The surface that the binder covered on its target, a DUF4272 domain-containing protein from Bacillaceae, was formed by helices and their adjoining loops. It combined aliphatic and aromatic side chains with polar and charged ones. The binder was a helical miniprotein of 72 residues.

Target sequence: MVLQFNHIKRKSNEIIKKYGANINPQLPILDYQGVRNNDEIIKRVTIMAGMVYIAHQAPPLVIRKWIEGQGLYQYITEFEKVILEKNEGELTSVEILKLKWYVESLWALAWVLGINRNFKIDESVGNDLIQMVPDVRKKQNYSTLKANTLMLSEKEIYEQADLYYRVHWYCIDTRLKGVNSSKFDEGTIMERRRALDWVITPEKEWDEIDLNT

Starting binder sequence: MSLAAILLFGWALSKDYTPEEEKAAKKSTNIALKNAKDNEEIFKEIEEELKKLGEEDSYYGKVFKELKKLRR

Modelled complex:
């Protein structure tokens, strides 16, 4: 295991160099605590899909009832609870933007679940994201997603988490130096990394994920 | 069709709302379509999808038609 972790770090750094980006050799081996189970990921995807509908003007009441009707309300974050209890038109621009960024995390989680086969670090979220999550219009619940999942291996998941961890450092370093990194969008990298870190840190809640290193 | 347009249809054309849900959906439809009316690409996508789904006479379709008459 230790040798495998060093190998994965080295491979991530080589990939980053191929993009013409800088690496940090001092950035430590990414911690690994295990992989979160399939059901937890499916439930998080379902909740986050609902929240993205709200970012696109769905009434919070409709989405709240859809989440509650599945027994998922116990798994929402404090931020999500604030949103779900609002009336129509009450979201601020900042709240809407934060929820729109969920699409990047959903794209990564769908990849972990084996549904999204187009997960590439330099490519945008596809229009087909909506087909990868439970459909609110059809009143689908999280269990309809389960039949289509086949989780990727822990090795595949960790490799991508490590890559995003190291690319995120590059994005931050570039921004702090006042250089525009056109190769990677920092927000995209950060929100995909958040999802992957959550998957490999099964002891932490979604809002406890710390992206500082 | 853009992801934004797909997400709008995902809730706006849902069926079997309770009366409370339907009231909320109508209010949200008015807000969403008023916000979208100055975005040519989104507005065109909405029109095309309403035709495809046969939903031109839904509440959403009727609000869309009114806003289309008012576009400048």
């Amino acid at each position: 295991m230790v040798l495998q972790f060093n190998h994965i770090k080295r491979k991530s750094n080589e990939i980053i160099k191929k993009y013409g980006a800088n690496i940090n050799p001092q950035l430590p081996i990414l911690d690994y605590q295990g992989v979160r189970n399939n059901d937890e990921i499916i439930k998080r995807v379902t909740i986050m899909a609902g929240m993205v509908y709200i970012a696109h003007q769905a009434p919070p009441l409709v989405i709240r009832k859809w989440i509650e009707g599945q027994g998922l309300y116990q798994y929402i974050t404090e931020f999500e609870k604030v949103i779900l209890e609002k009336n129509e038109g009450e979201l601020t621009s900042v709240e809407i933007l934060k929820l729109k960024w969920y699409v990047e995390s959903l794209w990564a989680l769908a990849w972990v679940l084996g549904i999204n086969r187009n997960f590439k670090i330099d490519e945008s979220v596809g229009n087909d994201l909506i087909q990868m999550v439970p459909d609110v219009r059809k009143k689908q619940n999280y269990s309809t997603l389960k039949a289509n999942t086949l989780m990727l291996s822990e090795k595949e998941i960790y490799e991508q988490a490590d890559l995003y961890y190291r690319v995120h450092w590059y994005c931050i370093d570039t921004r702090l130096k006042g250089v525009n990194s056109s190769k990677f969008d920092e927000g995209t990298i950060m929100e995909r990394r958040r999802a992957l870190d959550w998957v490999i840190t099964p002891e932490k809640e979604w809002d406890e994920i710390d992206l500082n290193t | 069709m853009s992801l934004a347009a797909i997400l709008l249809f995902g809730w706006a054309l849902s069926k079997d709302y309770t009366p409370e849900e339907e009231k909320a959906a109508k209010k949200s439809t008015n807000i969403a379509l008023k916000n979208a009316k100055d975005n040519e690409e989104i507005f065109k996508e909405i029109e095309e999808e309403l035709k495809k789904l046969g939903e031109e006479d839904s509440y959403y379709g009727k609000v869309f038609k009114e806003l289309k008459k008012l576009r400048r």

All structures and binding outcomes described here came from computation, and none was measured.

In the starting model, binder helix 1 laid L7 against target V52, Y53, H56 and I130, and W11 against target Y53 and the Q57–P59 loop. Binder helix 2 ran along the same loop and reached target L61, V62, K65 and E88. Each step made one mutation in the working design, meaning the best binder so far, and was judged against it.

The first step, T18→D, made predicted binding much weaker. T18 lay in the binder loop between helices 1 and 2 and had no persistent contact with the target, yet with aspartate the binder could not be placed reliably. The new charge may have disturbed the loop, but the contacts offered no explanation.

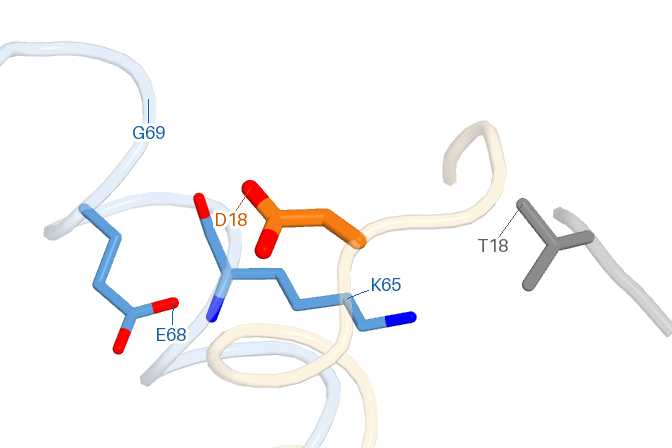
T18→D overlaid on the earlier design's pose, with the old side chain in gray, the new one in orange, and target K65, E68 and G69 in blue. Here and below, any dashes link polar atoms that lie close in one sampled model; the discussion ignores those that don't recur across predictions.

With K15→Y, in the same loop, computed binding went down. The lysine had grazed target K139, whereas the tyrosine grazed target R137. The aromatic ring apparently found too little surface to cover at this polar edge to justify replacing a flexible, well-solvated side chain.

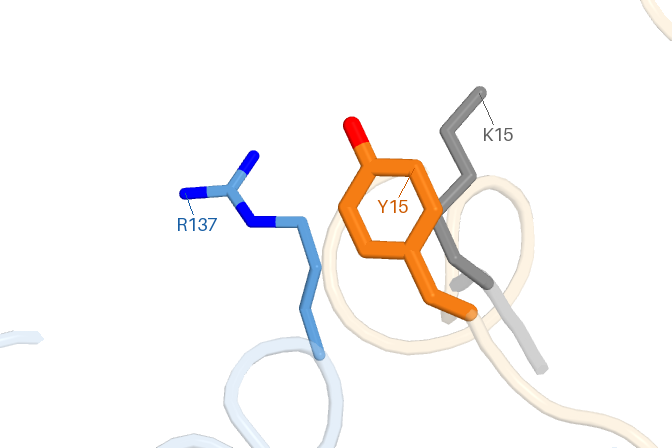
K15→Y beside target R137.

The helix 2 mutation A24→F was predicted to impair binding severely. Alanine had nestled against target P59, L61 and E88, and the phenylalanine variant yielded no trustworthy model of the complex. A space that suited a methyl group probably could not admit a ring without pushing the helix away.

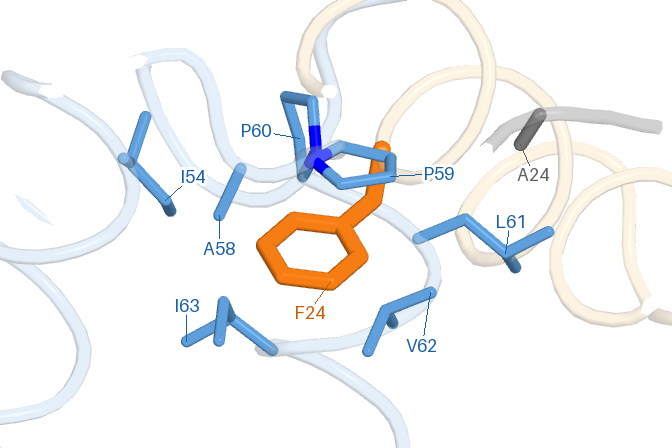
A24→F superimposed on the earlier design's pose, among target residues including P59, L61 and V62.

One turn earlier in that helix, E20→R gave what was expected to be a weaker binder. Glutamate had rested on target L61 and formed a salt bridge with target K65. Arginine kept the L61 contact but lost the bridge, and putting a positive charge near the lysine likely added to the cost.

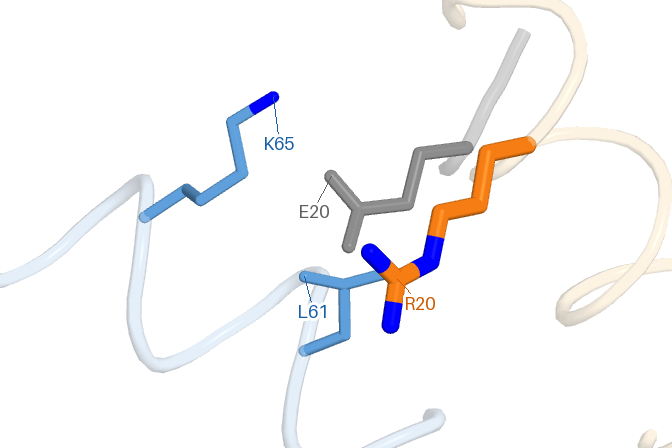
E20→R with target L61 and K65.

Computed binding fell sharply with L3→A, near the start of helix 1. The leucine had made only glancing contact with target V103, V125, N127 and L129, but without it the binder's position became uncertain. These light contacts may have mattered in sum, or the leucine may have steadied the end of the helix.

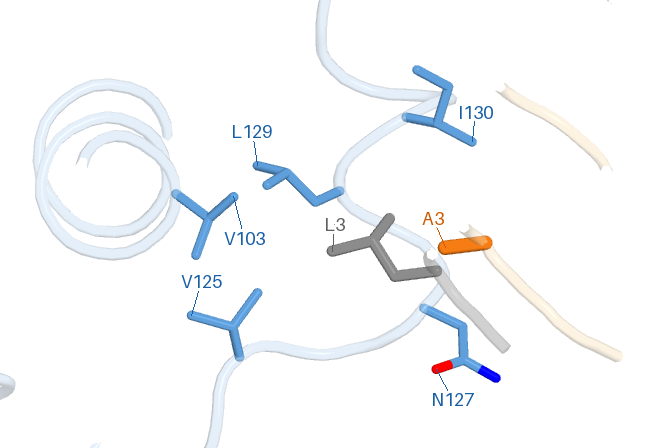
L3→A laid onto the earlier design's pose, near target V103, V125, N127, L129 and I130.

The next step, A24→K, left predicted binding far weaker. The close fit of alanine against target P59, L61 and E88 gave way to a complex that could not be modelled with confidence. Lysine might in principle have paired with E88, but it fared like phenylalanine, which suggested that size was the problem with both.

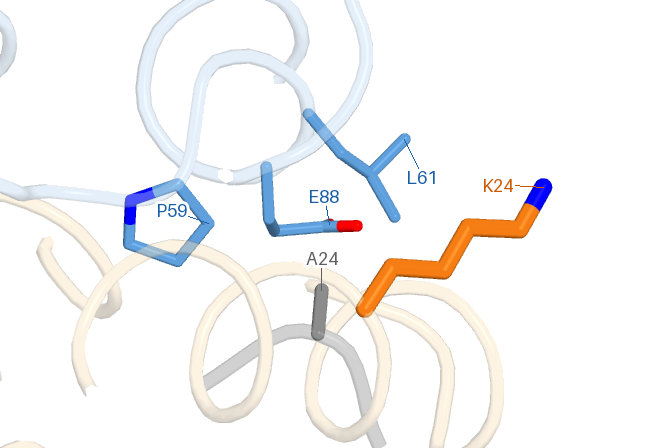
A24→K overlaid on the earlier design's pose, with target P59, L61 and E88.

In helix 1, W11→F was predicted to impair binding. Tryptophan had lain against target Y53, Q57, A58 and P59 while donating a hydrogen bond to the backbone of target H56. Phenylalanine retained Y53, A58 and P59 and reached target I63 and V136, but it lost Q57 and had no ring NH to make the bond. Elsewhere, binder M1 lost its backbone hydrogen bond to target N127, and binder I6 and L7 parted from target I130 and V52, respectively. The indole thus seemed to help seat the whole helix.

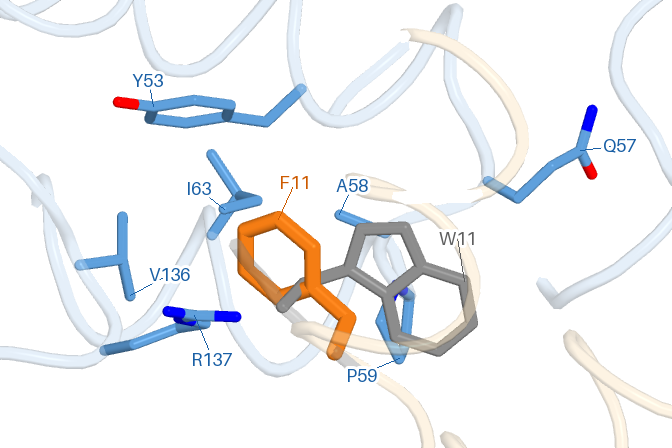
W11→F among target residues including Y53, Q57, P59, I63 and V136.

With I6→A, also in helix 1, computed binding went up. Alanine leaned on target I130 just as isoleucine had, so the contacts alone did not account for the gain. The smaller residue may have fitted more easily, and alanine generally favors a helix more than β-branched isoleucine does. This variant became the working design.

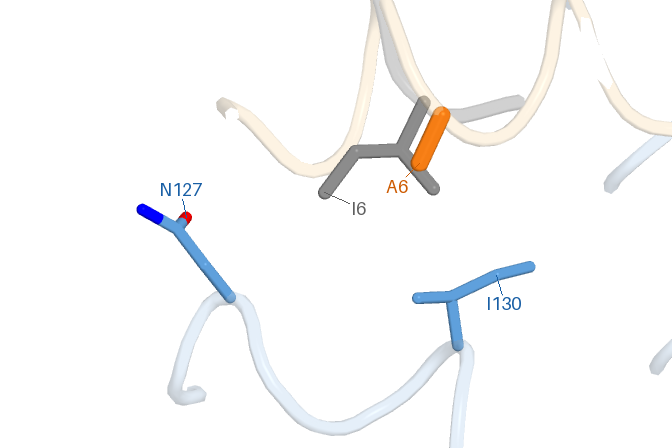
I6→A next to target N127 and I130.

The loop mutation D16→Y was expected to make a much weaker binder. Aspartate had brushed target K139, and with tyrosine no dependable binding arrangement emerged. A small acidic residue may have complemented that lysine at a distance, or helped to shape the binder's loop.

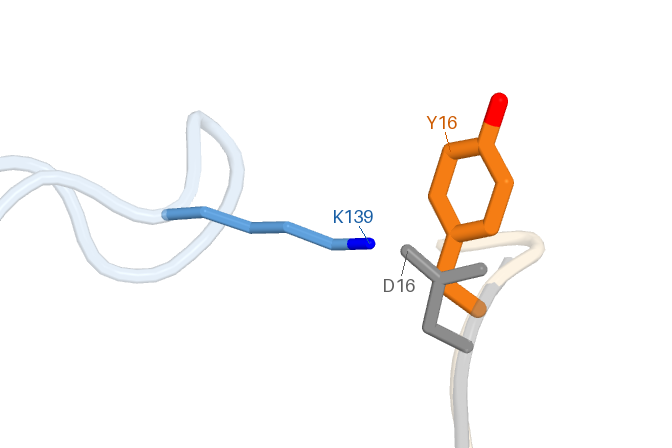
D16→Y and target K139.

Predicted binding was much weaker after L13→A, at the end of helix 1. Although the leucine had only skimmed target R137, shortening it left the binder without a well-defined place on the target. So slight a contact hardly explained the loss, and the leucine may also have supported the binder's own fold.

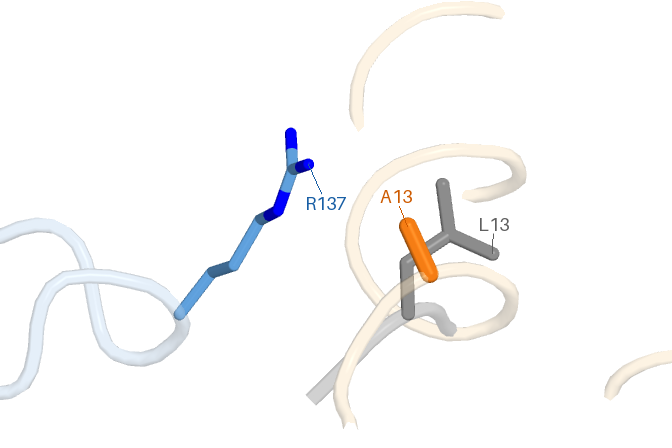
L13→A alongside target R137.

Near the binder's amino terminus, S2→A sent computed binding steeply down. Serine had lightly touched target N127, whereas alanine made no lasting contact, and a hydrogen bond that the working design made from its L3 backbone to N127 disappeared. Serine often caps the start of a helix, so its hydroxyl may have held the neighboring backbone in position.

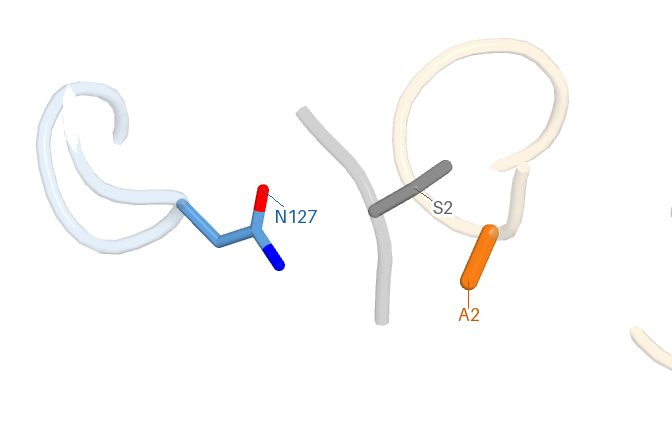
S2→A near target N127.

In helix 2, A25→V was predicted to improve binding. Alanine had just reached target P59, and valine touched both P59 and V62, still lightly. Farther away, binder S14 and the backbone of binder K15 gained hydrogen bonds to target K139, while binder K27 recovered a salt bridge with target E88 seen in the starting model. The modest addition of nonpolar bulk may have adjusted how the helix and loop sat. V25 joined A6 in the working design.

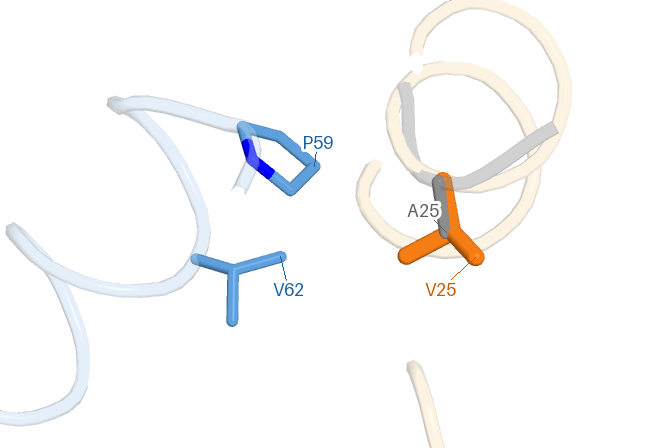
A25→V with target P59 and V62.

The helix 1 mutation L7→I weakened predicted binding. Isoleucine preserved the contacts with target Y53, H56 and I130 but no longer reached V52. Binder W11 gained contact with target Y53, while binder S14 lost its hydrogen bond to target K139. Since the two side chains were isomers, the result pointed to shape: leucine, branching farther from the backbone, probably filled this patch better.

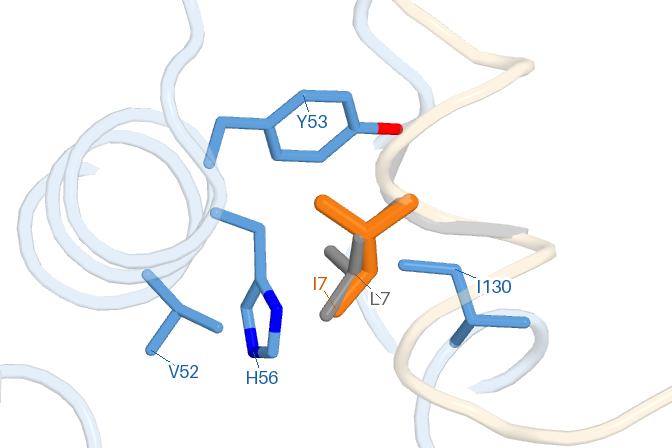
L7→I amid target V52, Y53, H56 and I130.

Computed binding was essentially unchanged by K27→R in helix 2. Both side chains lay against target E88 and formed a salt bridge with it, suggesting that either long, positive residue could serve. The working design kept its lysine.

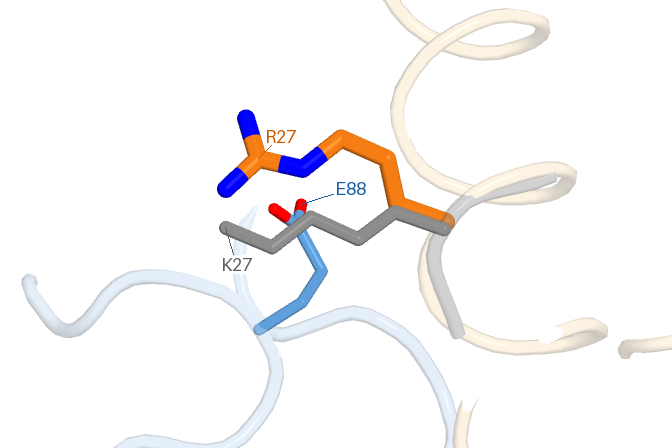
K27→R beside target E88.

With Y60→F, in binder helix 4, predicted binding became much stronger. Neither residue made a sustained contact with the target, so the interface gave no direct reason. Removing the hydroxyl may have improved packing within the binder and steadied its binding helices, though this remained conjecture. The mutation was kept.

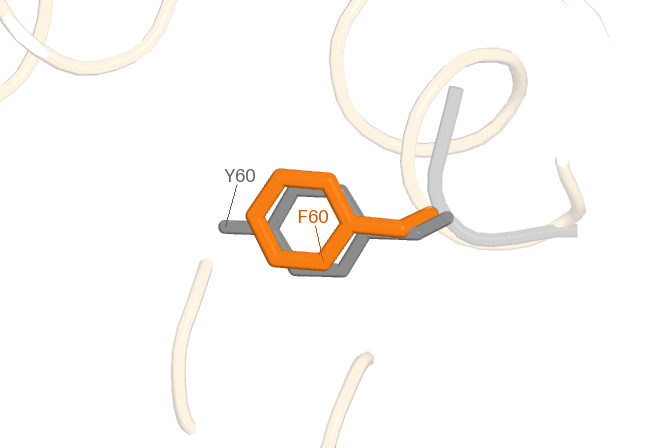
Y60→F, with no target residue near enough to be drawn.

The best design overall carried I6→A, A25→V and Y60→F. Its interface was modelled with confidence, and it was expected to be a much stronger binder than the starting design.

Final binder sequence: MSLAAALLFGWALSKDYTPEEEKAVKKSTNIALKNAKDNEEIFKEIEEELKKLGEEDSYFGKVFKELKKLRR

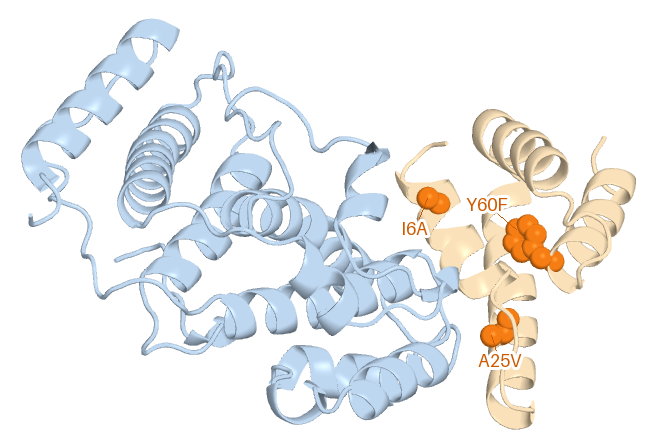
The whole final complex, with the target in pale blue, the binder in pale orange, and the side chains that differ from the start as orange spheres.

Taken together, the predictions favored a binder whose helix 1 placed leucine at position 7 on target V52, Y53, H56 and I130, and tryptophan at position 11 on the target's Q57–P59 loop, hydrogen-bonded to the H56 backbone. Alanine was preferred to isoleucine at binder position 6, against target I130. In helix 2, they favored alanine at 24 and valine at 25, both beside target P59, glutamate at 20 near target K65, and either lysine or arginine at 27 opposite target E88.

Around this center, the predictions favored retaining binder S2, L3, L13, K15, D16 and T18, even though their contacts were faint or absent when they were mutated, and using phenylalanine at position 60, away from the interface. The changes to avoid, for the sake of predicted binding, were bulk at 24, positive charge at 20, isoleucine at 7, phenylalanine at 11, trimming positions 2, 3 or 13 to alanine, and placing tyrosine at 15 or 16 or aspartate at 18 in the connecting loop.